# A nanobody against the ribosomal silencing factor RsfS

The target is the ribosomal silencing factor RsfS from Desulfonatronospira.

Target sequence: MTQSRKKSPSPMEQKLHHLAGALHEKKATDLYALDVTVYCSAFEGLILATAQSERHARSLADHLLEVAHGQNWDYLGMEGYQQAGWILLDFNDILVHIFQEEHRSFYNLEGFWNRGLSIALDLPENDHA

Starting nanobody, numbered sequentially rather than by an antibody scheme: QLQLVESGGGLVQPGGSLRLSCEASGFILGILVSGWYRQAPGKQRELVAFIIGDVITNYADSVKGRFTISRDNAKNTVYLQMNSLRPEDTAIYYCAALVRENRRLRRYWGKGTPVTVSS

Here is the predicted structure of the unmutated complex.
């Protein structure tokens, strides 16, 4: 999906791309960004990311808080920061889930991808591969 | 306020199956994540499985391939299908929900449903 869009992405899409980009800059892996509006009314976007360690997971969360503060986005709370096996950040319309690698396996991503209506949001490719 | 009521626990033989149910009532629109935890006697409560929305699931390593979490939005109920049960699965199982309430995150717990797998 390298074709550029002809219209501006929504504010939620812009925020989602910014958050995913911030995670990518800090070396999160297995990044997935999902539009879940068809399936869920409590939030609109979902980002899944993998961290390599507890320290890395906390650093990613800290970085996202700095990004959200600098952008004046709503930040409604965070769970799991201390144990860092799974950290959830609530940015209102977008939830971010950061998993330490050993806790990441067995996500049911096939169910989401196989429904045909859920596509990965257009994320920037990693230009520093 | 959110209330969570578990059911479906009981005594079962190794290799057997049980289906736990967690019915949510009250302030259900704020639920972000639903899950199951368990606590064996003398041990800390541990995460078993969770579901985000009704499509993204994750499981503890000890239950992968044997347990399945699912959600029925019409009934506001989350299920835990437990197959191939082992004595080490014996515990009190708690339903939990992470909820956005008054612009804050809050975790709610059910009262628990005991599961005994006897050898």
């Amino acid at each position: 999906m390298t074709q550029s869009r002809k219209k501006s992405p929504s504010p939620m899409e812009q925020k989602l791309h910014h958050l995913a980009g911030a995670l990518h800059e800090k070396k999160a892996t297995d990044l997935y960004a999902l539009d879940v509006t068809v399936y869920c009314s409590a939030f609109e976007g979902l980002i899944l990311a993998t961290a390599q360690s507890e320290r890395h997971a906390r650093s990613l969360a800290d970085h996202l808080l700095e990004v959200a503060h600098g952008q004046n986005w709503d930040y409604l709370g965070m769970e799991g920061y201390q144990q860092a096996g799974w950290i959830l950040l609530d940015f209102n319309d977008i939830l971010v889930h950061i998993f330490q690698e050993e806790h990441r396996s067995f996500y049911n991503l096939e169910g989401f991808w196989n429904r045909g209506l859920s596509i990965a949001l257009d994320l920037p490719e990693n230009d520093h591969a | 306020q959110l209330q969570l009521v578990e059911s479906g626990g009981g005594l079962v033989q190794p290799g057997g199956s049980l289906r736990l149910s967690c019915e949510a009532s009250g302030f259900i629109l704020g639920i972000l994540v639903s899950g199951w935890y368990r606590q064996a006697p003398g041990k800390q409560r541990e995460l078993v499985a969770f579901i985000i929305g009704d499509v993204i699931t994750n499981y503890a390593d000890s239950v992968k391939g044997r347990f399945t979490i699912s959600r029925d939005n019409a009934k506001n109920t989350v299920y835990l299908q437990m197959n191939s049960l082992r004595p080490e699965d014996t515990a009190i199982y708690y339903c939990a929900a992470l909820v956005r309430e008054n612009r804050r995150l809050r975790r709610y717990w059910g009262k628990g449903t005991p599961v005994t797998v006897s050898s």

Every structure and every change in binding described here comes from computation, not measurement.

## 1. Isoleucine in place of Leu32

Isoleucine in place of Leu32, in the binder's CDR1 loop, leaves predicted binding about the same. Either isomer rests against Phe43 and Leu95 of the target, so this hydrophobic patch appears to tolerate a shift in branching. Elsewhere, the binder's Leu105 picks up a contact with target Glu79. The starting sequence remains the best design so far.

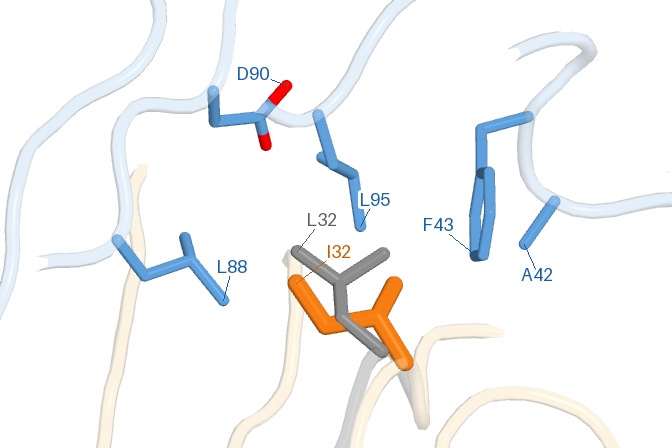
Isoleucine (orange) in place of Leu32 (gray), with target residues including Phe43 and Leu95 in blue. Each close-up shows one of several predicted models, with close polar atoms joined by dashes; the text counts only contacts that most of the models share.

## 2. Tyrosine in place of Leu32

With tyrosine in place of Leu32, the nanobody is a far poorer predicted binder. It cannot be placed reliably on the target, so its new contacts are unknown. The space beside target Phe43 and Leu95 may be too tight or too nonpolar for a rigid ring bearing a hydroxyl. Leucine stays.

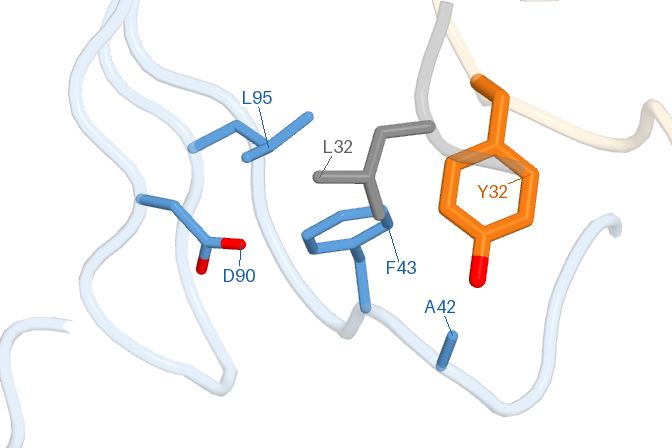
Tyrosine in place of Leu32, with target Ala42, Phe43, Asp90 and Leu95.

## 3. Substitutions at positions 30, 34 and 102

This mutant has asparagine in place of Gly30 and threonine in place of Ser34 in CDR1, with arginine in place of Asn102 in CDR3. Predicted binding is essentially unchanged. None of the original residues holds a lasting contact with the target, and of the new ones only Asn30 brushes it, at Ala42. These positions seem peripheral, and the substitutions are not kept.

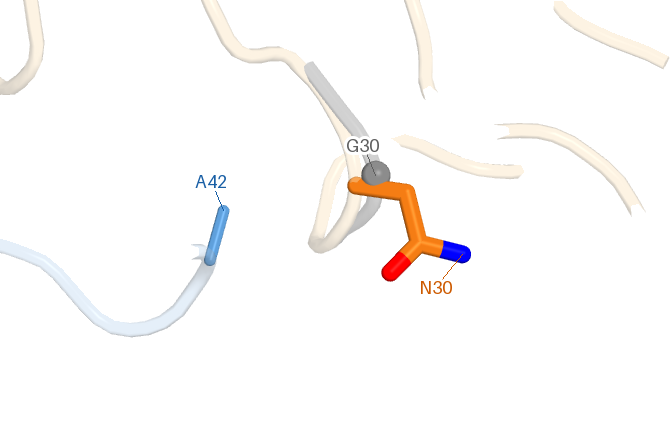
Asparagine in place of Gly30, with target Ala42.

## 4. Isoleucine in place of Leu105

Isoleucine in place of Leu105, in CDR3, is predicted to improve binding. Leucine lies against Gly77, Met78 and Asp90 of the target; isoleucine keeps Gly77 and Met78 but exchanges Asp90 for Glu79 and Leu88. Next door, the binder's Arg104 gains a backbone-to-backbone hydrogen bond with target Leu76.

Isoleucine branches at its β-carbon and favors an extended backbone, which may help the loop align with this target strand. The gain comes even though binder Leu98 loses target Leu88 and binder Arg103 loses its salt bridge to target Asp74. This mutant becomes the best design so far.

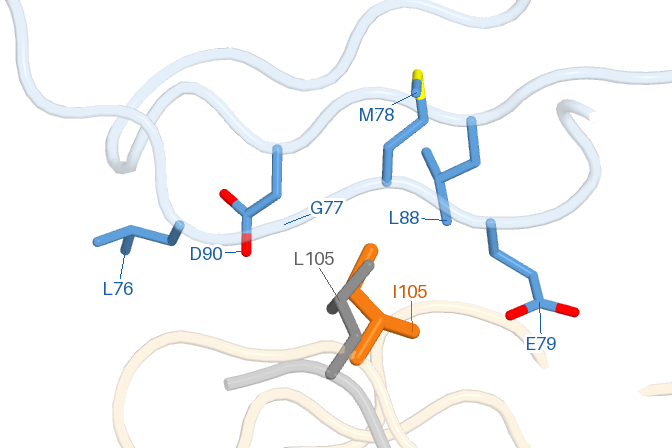
Isoleucine in place of Leu105, with target Leu76 through Glu79, Leu88 and Asp90.

## 5. Threonine in place of Ile56

The mutant with threonine in place of Ile56, in CDR2, is expected to be a much weaker binder. Isoleucine nestles against Leu48 and Phe112 of the target, whereas threonine meets Tyr107 instead. Both side chains are β-branched, so the likely cost lies in losing hydrocarbon and presenting a hydroxyl to a nonpolar surface. Ile56 is retained.

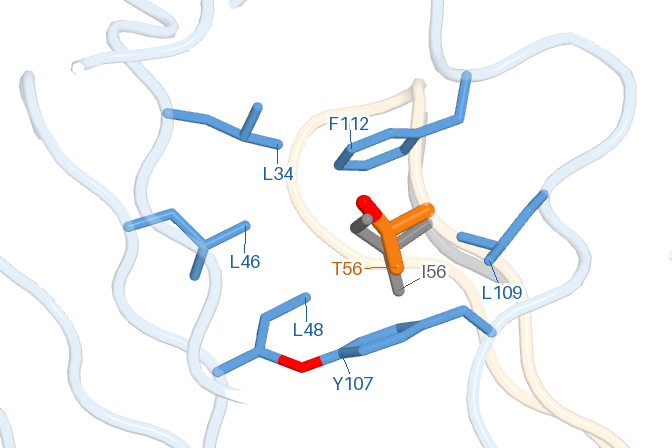
Threonine in place of Ile56, with target residues including Leu48, Tyr107 and Phe112.

## 6. Glutamate in place of Ile31

Glutamate in place of Ile31, in CDR1, is predicted to impair binding severely. Isoleucine only grazes target Ala42; glutamate lies against Tyr39 and Cys40, and the nanobody shifts. The binder's Leu32, Ile52 and Arg100 lose their packing against target Leu95, His97 and Leu76 respectively, while its Ile105 reaches Leu95. The damage probably comes from this wider displacement, suggesting that even a lightly engaged position can be sensitive to charge. The substitution is dropped.

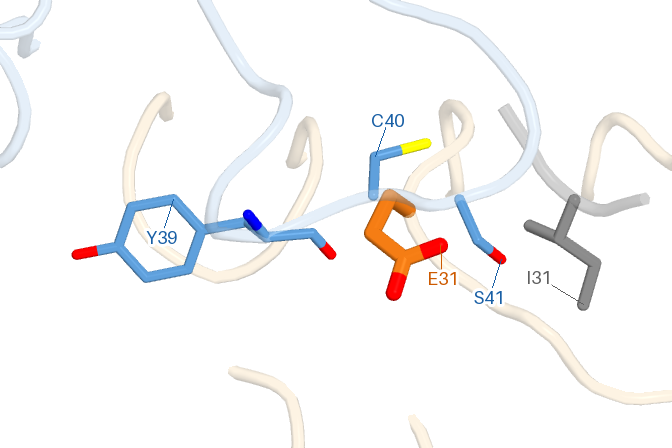
Glutamate in place of Ile31, with the old binder laid onto the new pose beside target Tyr39, Cys40 and Ser41.

## 7. Methionine in place of Leu32

Methionine in place of the binder's Leu32 gives a poorer predicted binder. The new side chain still reaches target Leu95 but gives up the ring of Phe43 for the polar Asp90. Hydrophobicity alone seems insufficient here: a compact, branched side chain probably fits better than a long, flexible one. Leucine again stays.

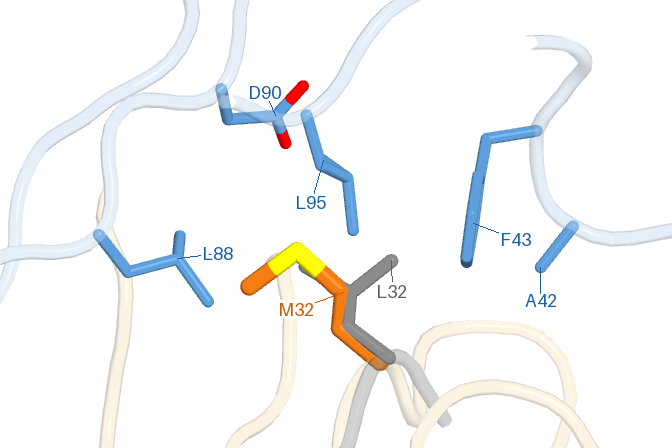
Methionine in place of Leu32, with target residues including Phe43, Asp90 and Leu95.

## 8. Asparagine in place of Ile105

With asparagine in place of Ile105, the nanobody is expected to be a far weaker binder. Asparagine hydrogen-bonds to target Asp90 but abandons Gly77, Met78, Glu79 and Leu88. The nanobody moves, its Arg104 losing the backbone bond to target Leu76 and its Val55 parting from target Tyr39 and Leu117.

Binder Asp54 gains a salt bridge to target Arg115, and binder Asn58 meets target Phe99, but these additions apparently cannot repay the lost packing. Ile105 is kept.

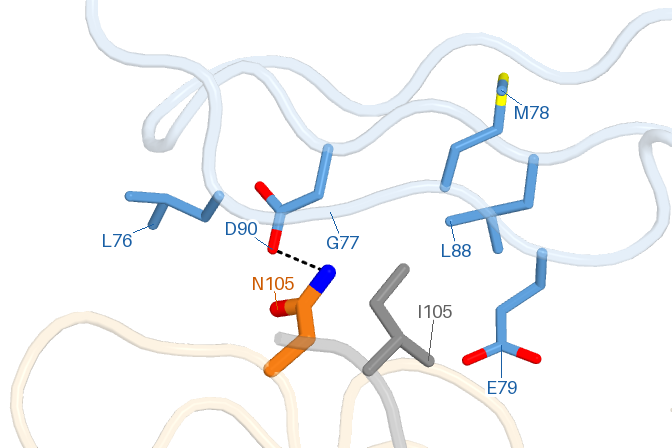
Asparagine in place of Ile105, with target Leu76 through Glu79, Leu88 and Asp90.

## 9. Substitutions at positions 29, 32 and 100

Here the binder has tyrosine in place of Leu29, methionine in place of Leu32 and asparagine in place of Arg100. It is a much poorer predicted binder, with no dependable position on the target.

In the best design so far, Leu29 in CDR1 merely skims target Ser41 and Ala42. Arg100 in CDR3 does much more, forming a salt bridge with target Asp90, hydrogen-bonding to the backbone of Ala42 and Asn92, and leaning on Leu76. Short, neutral asparagine is unlikely to replace that network. However, Met32 is already unfavorable alone, and the loss cannot be apportioned. None of the substitutions is kept.

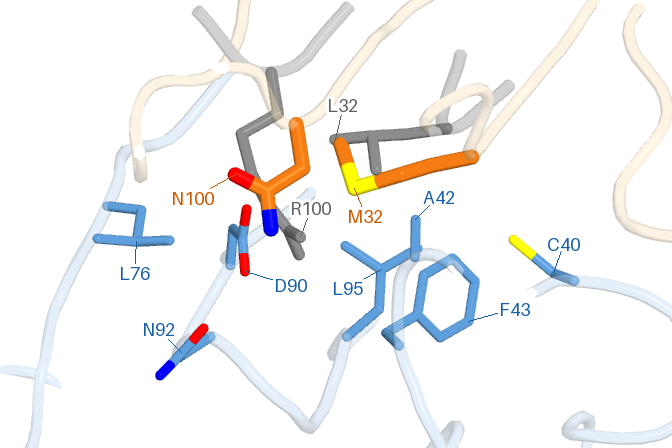
Asparagine in place of Arg100 and methionine in place of Leu32, with target residues including Ala42, Phe43, Asp90 and Asn92.

## 10. Alanine in place of Gly53

Alanine in place of Gly53, in CDR2, makes a better predicted binder. Glycine has only glancing contact with target Tyr39 and Cys40, whereas alanine settles against Val36. The added methyl group plausibly fills a small nonpolar gap and may also steady the loop. Ala53 joins Ile105 in the best design so far.

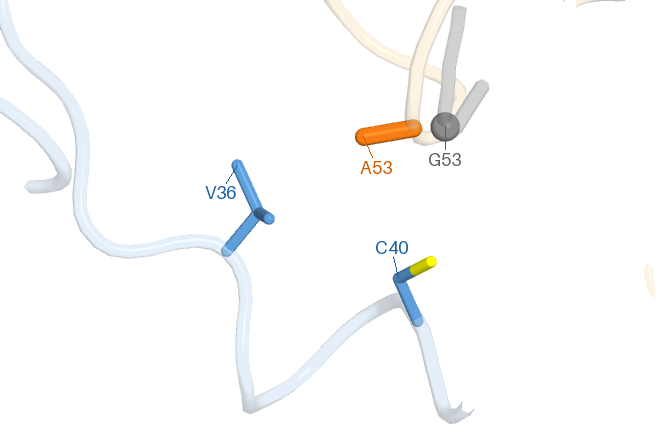
Alanine in place of Gly53, with target Val36 and Cys40.

## 11. Alanine in place of Arg103

Alanine in place of Arg103, in CDR3, is predicted to impair binding. Arginine lightly touches target Tyr75, Leu76 and Gly77, and alanine still brushes Leu76 and Gly77. The earlier salt bridge to target Asp74 is already gone, so the contacts do not explain the loss. Arg103 stays.

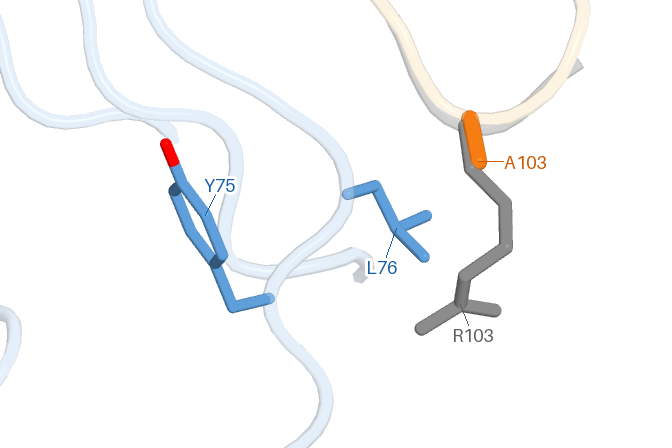
Alanine in place of Arg103, with target Tyr75 and Leu76.

## 12. Substitutions at positions 56, 58 and 102

This mutant combines valine in place of Ile56, glycine in place of Asn58 and arginine in place of Asn102. It is expected to be a stronger binder.

In CDR2, Val56 keeps isoleucine's hold on target Leu48 and Phe112, though not on Leu34. Asn58 hydrogen-bonds to the backbone of target Ser105, whereas Gly58 bonds through its own backbone to that of Phe106. The binder's Phe50 also gains contact with target Tyr107, while Arg102 in CDR3, like the asparagine it replaces, finds no lasting partner.

Removing the side chain at position 58 may let the backbones approach more closely, but no mutant isolates that effect. All three substitutions pass into the best design so far.

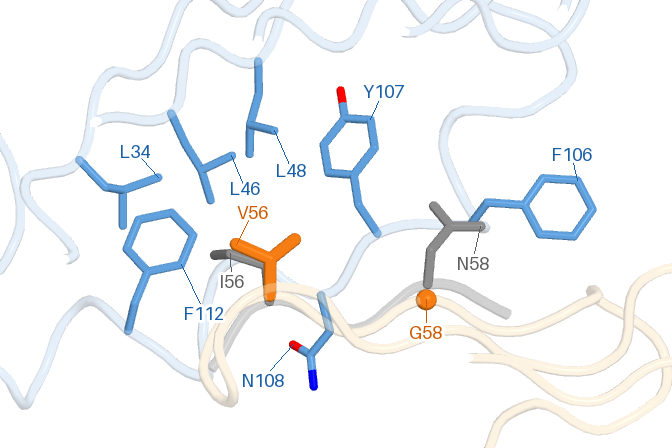
Valine in place of Ile56 and glycine in place of Asn58, with target residues including Leu48, Phe106, Tyr107 and Phe112.

## 13. Proline in place of Arg104

Proline in place of Arg104, in CDR3, yields a poorer predicted binder. Arginine now only grazes target Leu76, and proline makes no persistent contact. So small a difference hardly accounts for the outcome. Proline restricts the backbone and lacks an amide hydrogen, either of which could hinder the loop's approach to the target strand. Arginine is retained.

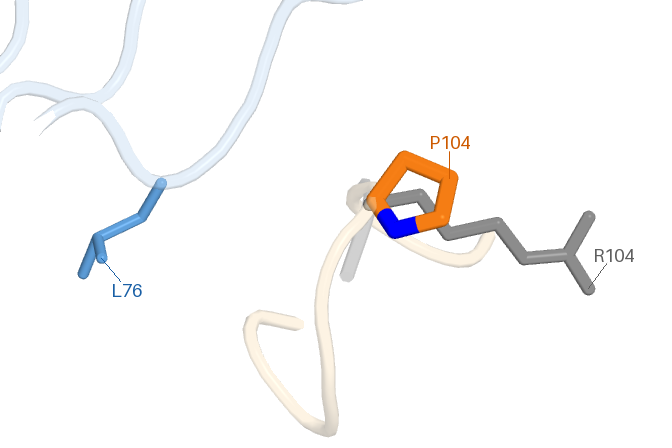
Proline in place of Arg104, with target Leu76.

## 14. Substitutions at positions 32, 58 and 105

Glycine in place of Leu32, lysine in place of Gly58 and leucine in place of Ile105 are together predicted to impair binding greatly. No trustworthy arrangement of the complex emerges, so only the old contacts offer clues.

Gly32 has no side chain to offer target Phe43 and Leu95, Lys58 may crowd the backbone bond to target Phe106, and Leu105 reverses an earlier gain. Any of these binder changes could contribute, and none is carried forward.

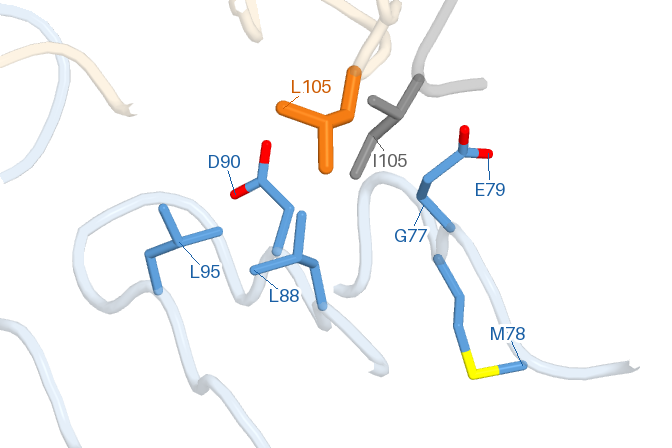
Leucine in place of Ile105, with target residues including Gly77, Met78, Glu79 and Leu88.

## 15. Leucine in place of Ile52

Leucine in place of Ile52, in CDR2, makes no appreciable difference to predicted binding. Both side chains sit against Leu46 and His97 of the target, suggesting that this site accepts either shape at the same nonpolar volume. The best design so far keeps isoleucine.

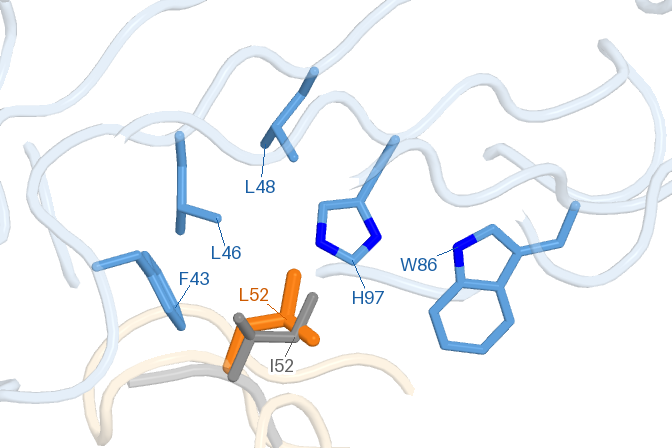
Leucine in place of Ile52, with target residues including Leu46 and His97.

## 16. Glycine in place of Val55

With glycine in place of Val55, in CDR2, the mutant is expected to be a much weaker binder. Valine fits against Tyr39, Arg115 and Leu117 of the target; glycine only skims Asn108, Phe112 and Arg115. Binder Ala53 also loses target Phe43, and binder Ile105 loses target Glu79 and Leu88. Valine thus appears both to supply packing and to help seat the wider interface, and it is kept.

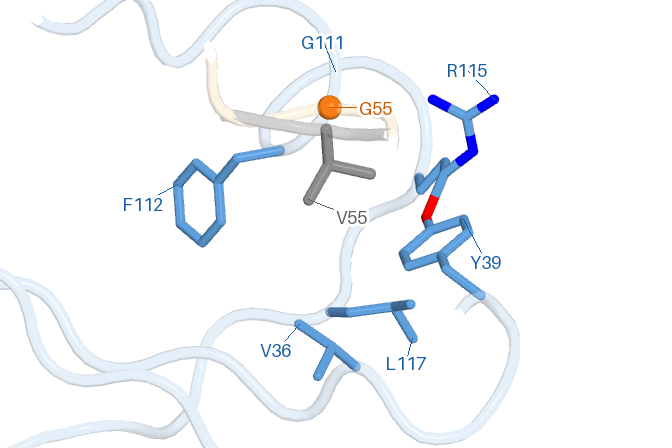
Glycine in place of Val55, with target residues including Tyr39, Phe112, Arg115 and Leu117.

## The final design and what the target favors

The best design overall is mutant 12: QLQLVESGGGLVQPGGSLRLSCEASGFILGILVSGWYRQAPGKQRELVAFIIADVVTGYADSVKGRFTISRDNAKNTVYLQMNSLRPEDTAIYYCAALVRERRRIRRYWGKGTPVTVSS

It carries Ala53, Val56, Gly58, Arg102 and Ile105. It is a far better predicted binder than the starting nanobody, and its interface is modelled with confidence.

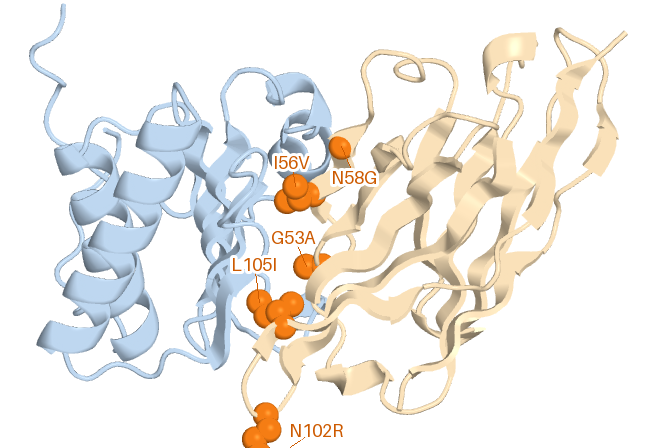
The final complex, with the target pale blue, the binder pale orange and the side chains that differ from the start as orange spheres.

The predictions favor compact, branched hydrophobic side chains at the binder's main packing positions. Leucine or isoleucine suits position 32, against target Phe43 and Leu95, and position 52, against Leu46 and His97. Valine suits 55, isoleucine or valine serves at 56, and isoleucine is preferred at 105, along the target strand from Gly77 to Glu79. Alanine is favored over glycine at 53. Glycine at 58 accompanies a backbone bond to target Phe106, though its individual benefit is unproven.

The binder's Val33, Leu47 and Phe50 cover an aromatic patch around target Trp86, while its Arg100 and Arg107 pair with target Asp90 and Glu79. These roles rest on modelled contacts, as none of these residues is varied alone.

The predictions disfavor tyrosine or methionine at 32, the polar threonine at 56 and asparagine at 105, glutamate at 31, proline at 104, and stripping back the side chains at 55 or 103. On this surface they generally reward a close nonpolar fit, and a new hydrogen bond is unlikely to help if it costs that fit.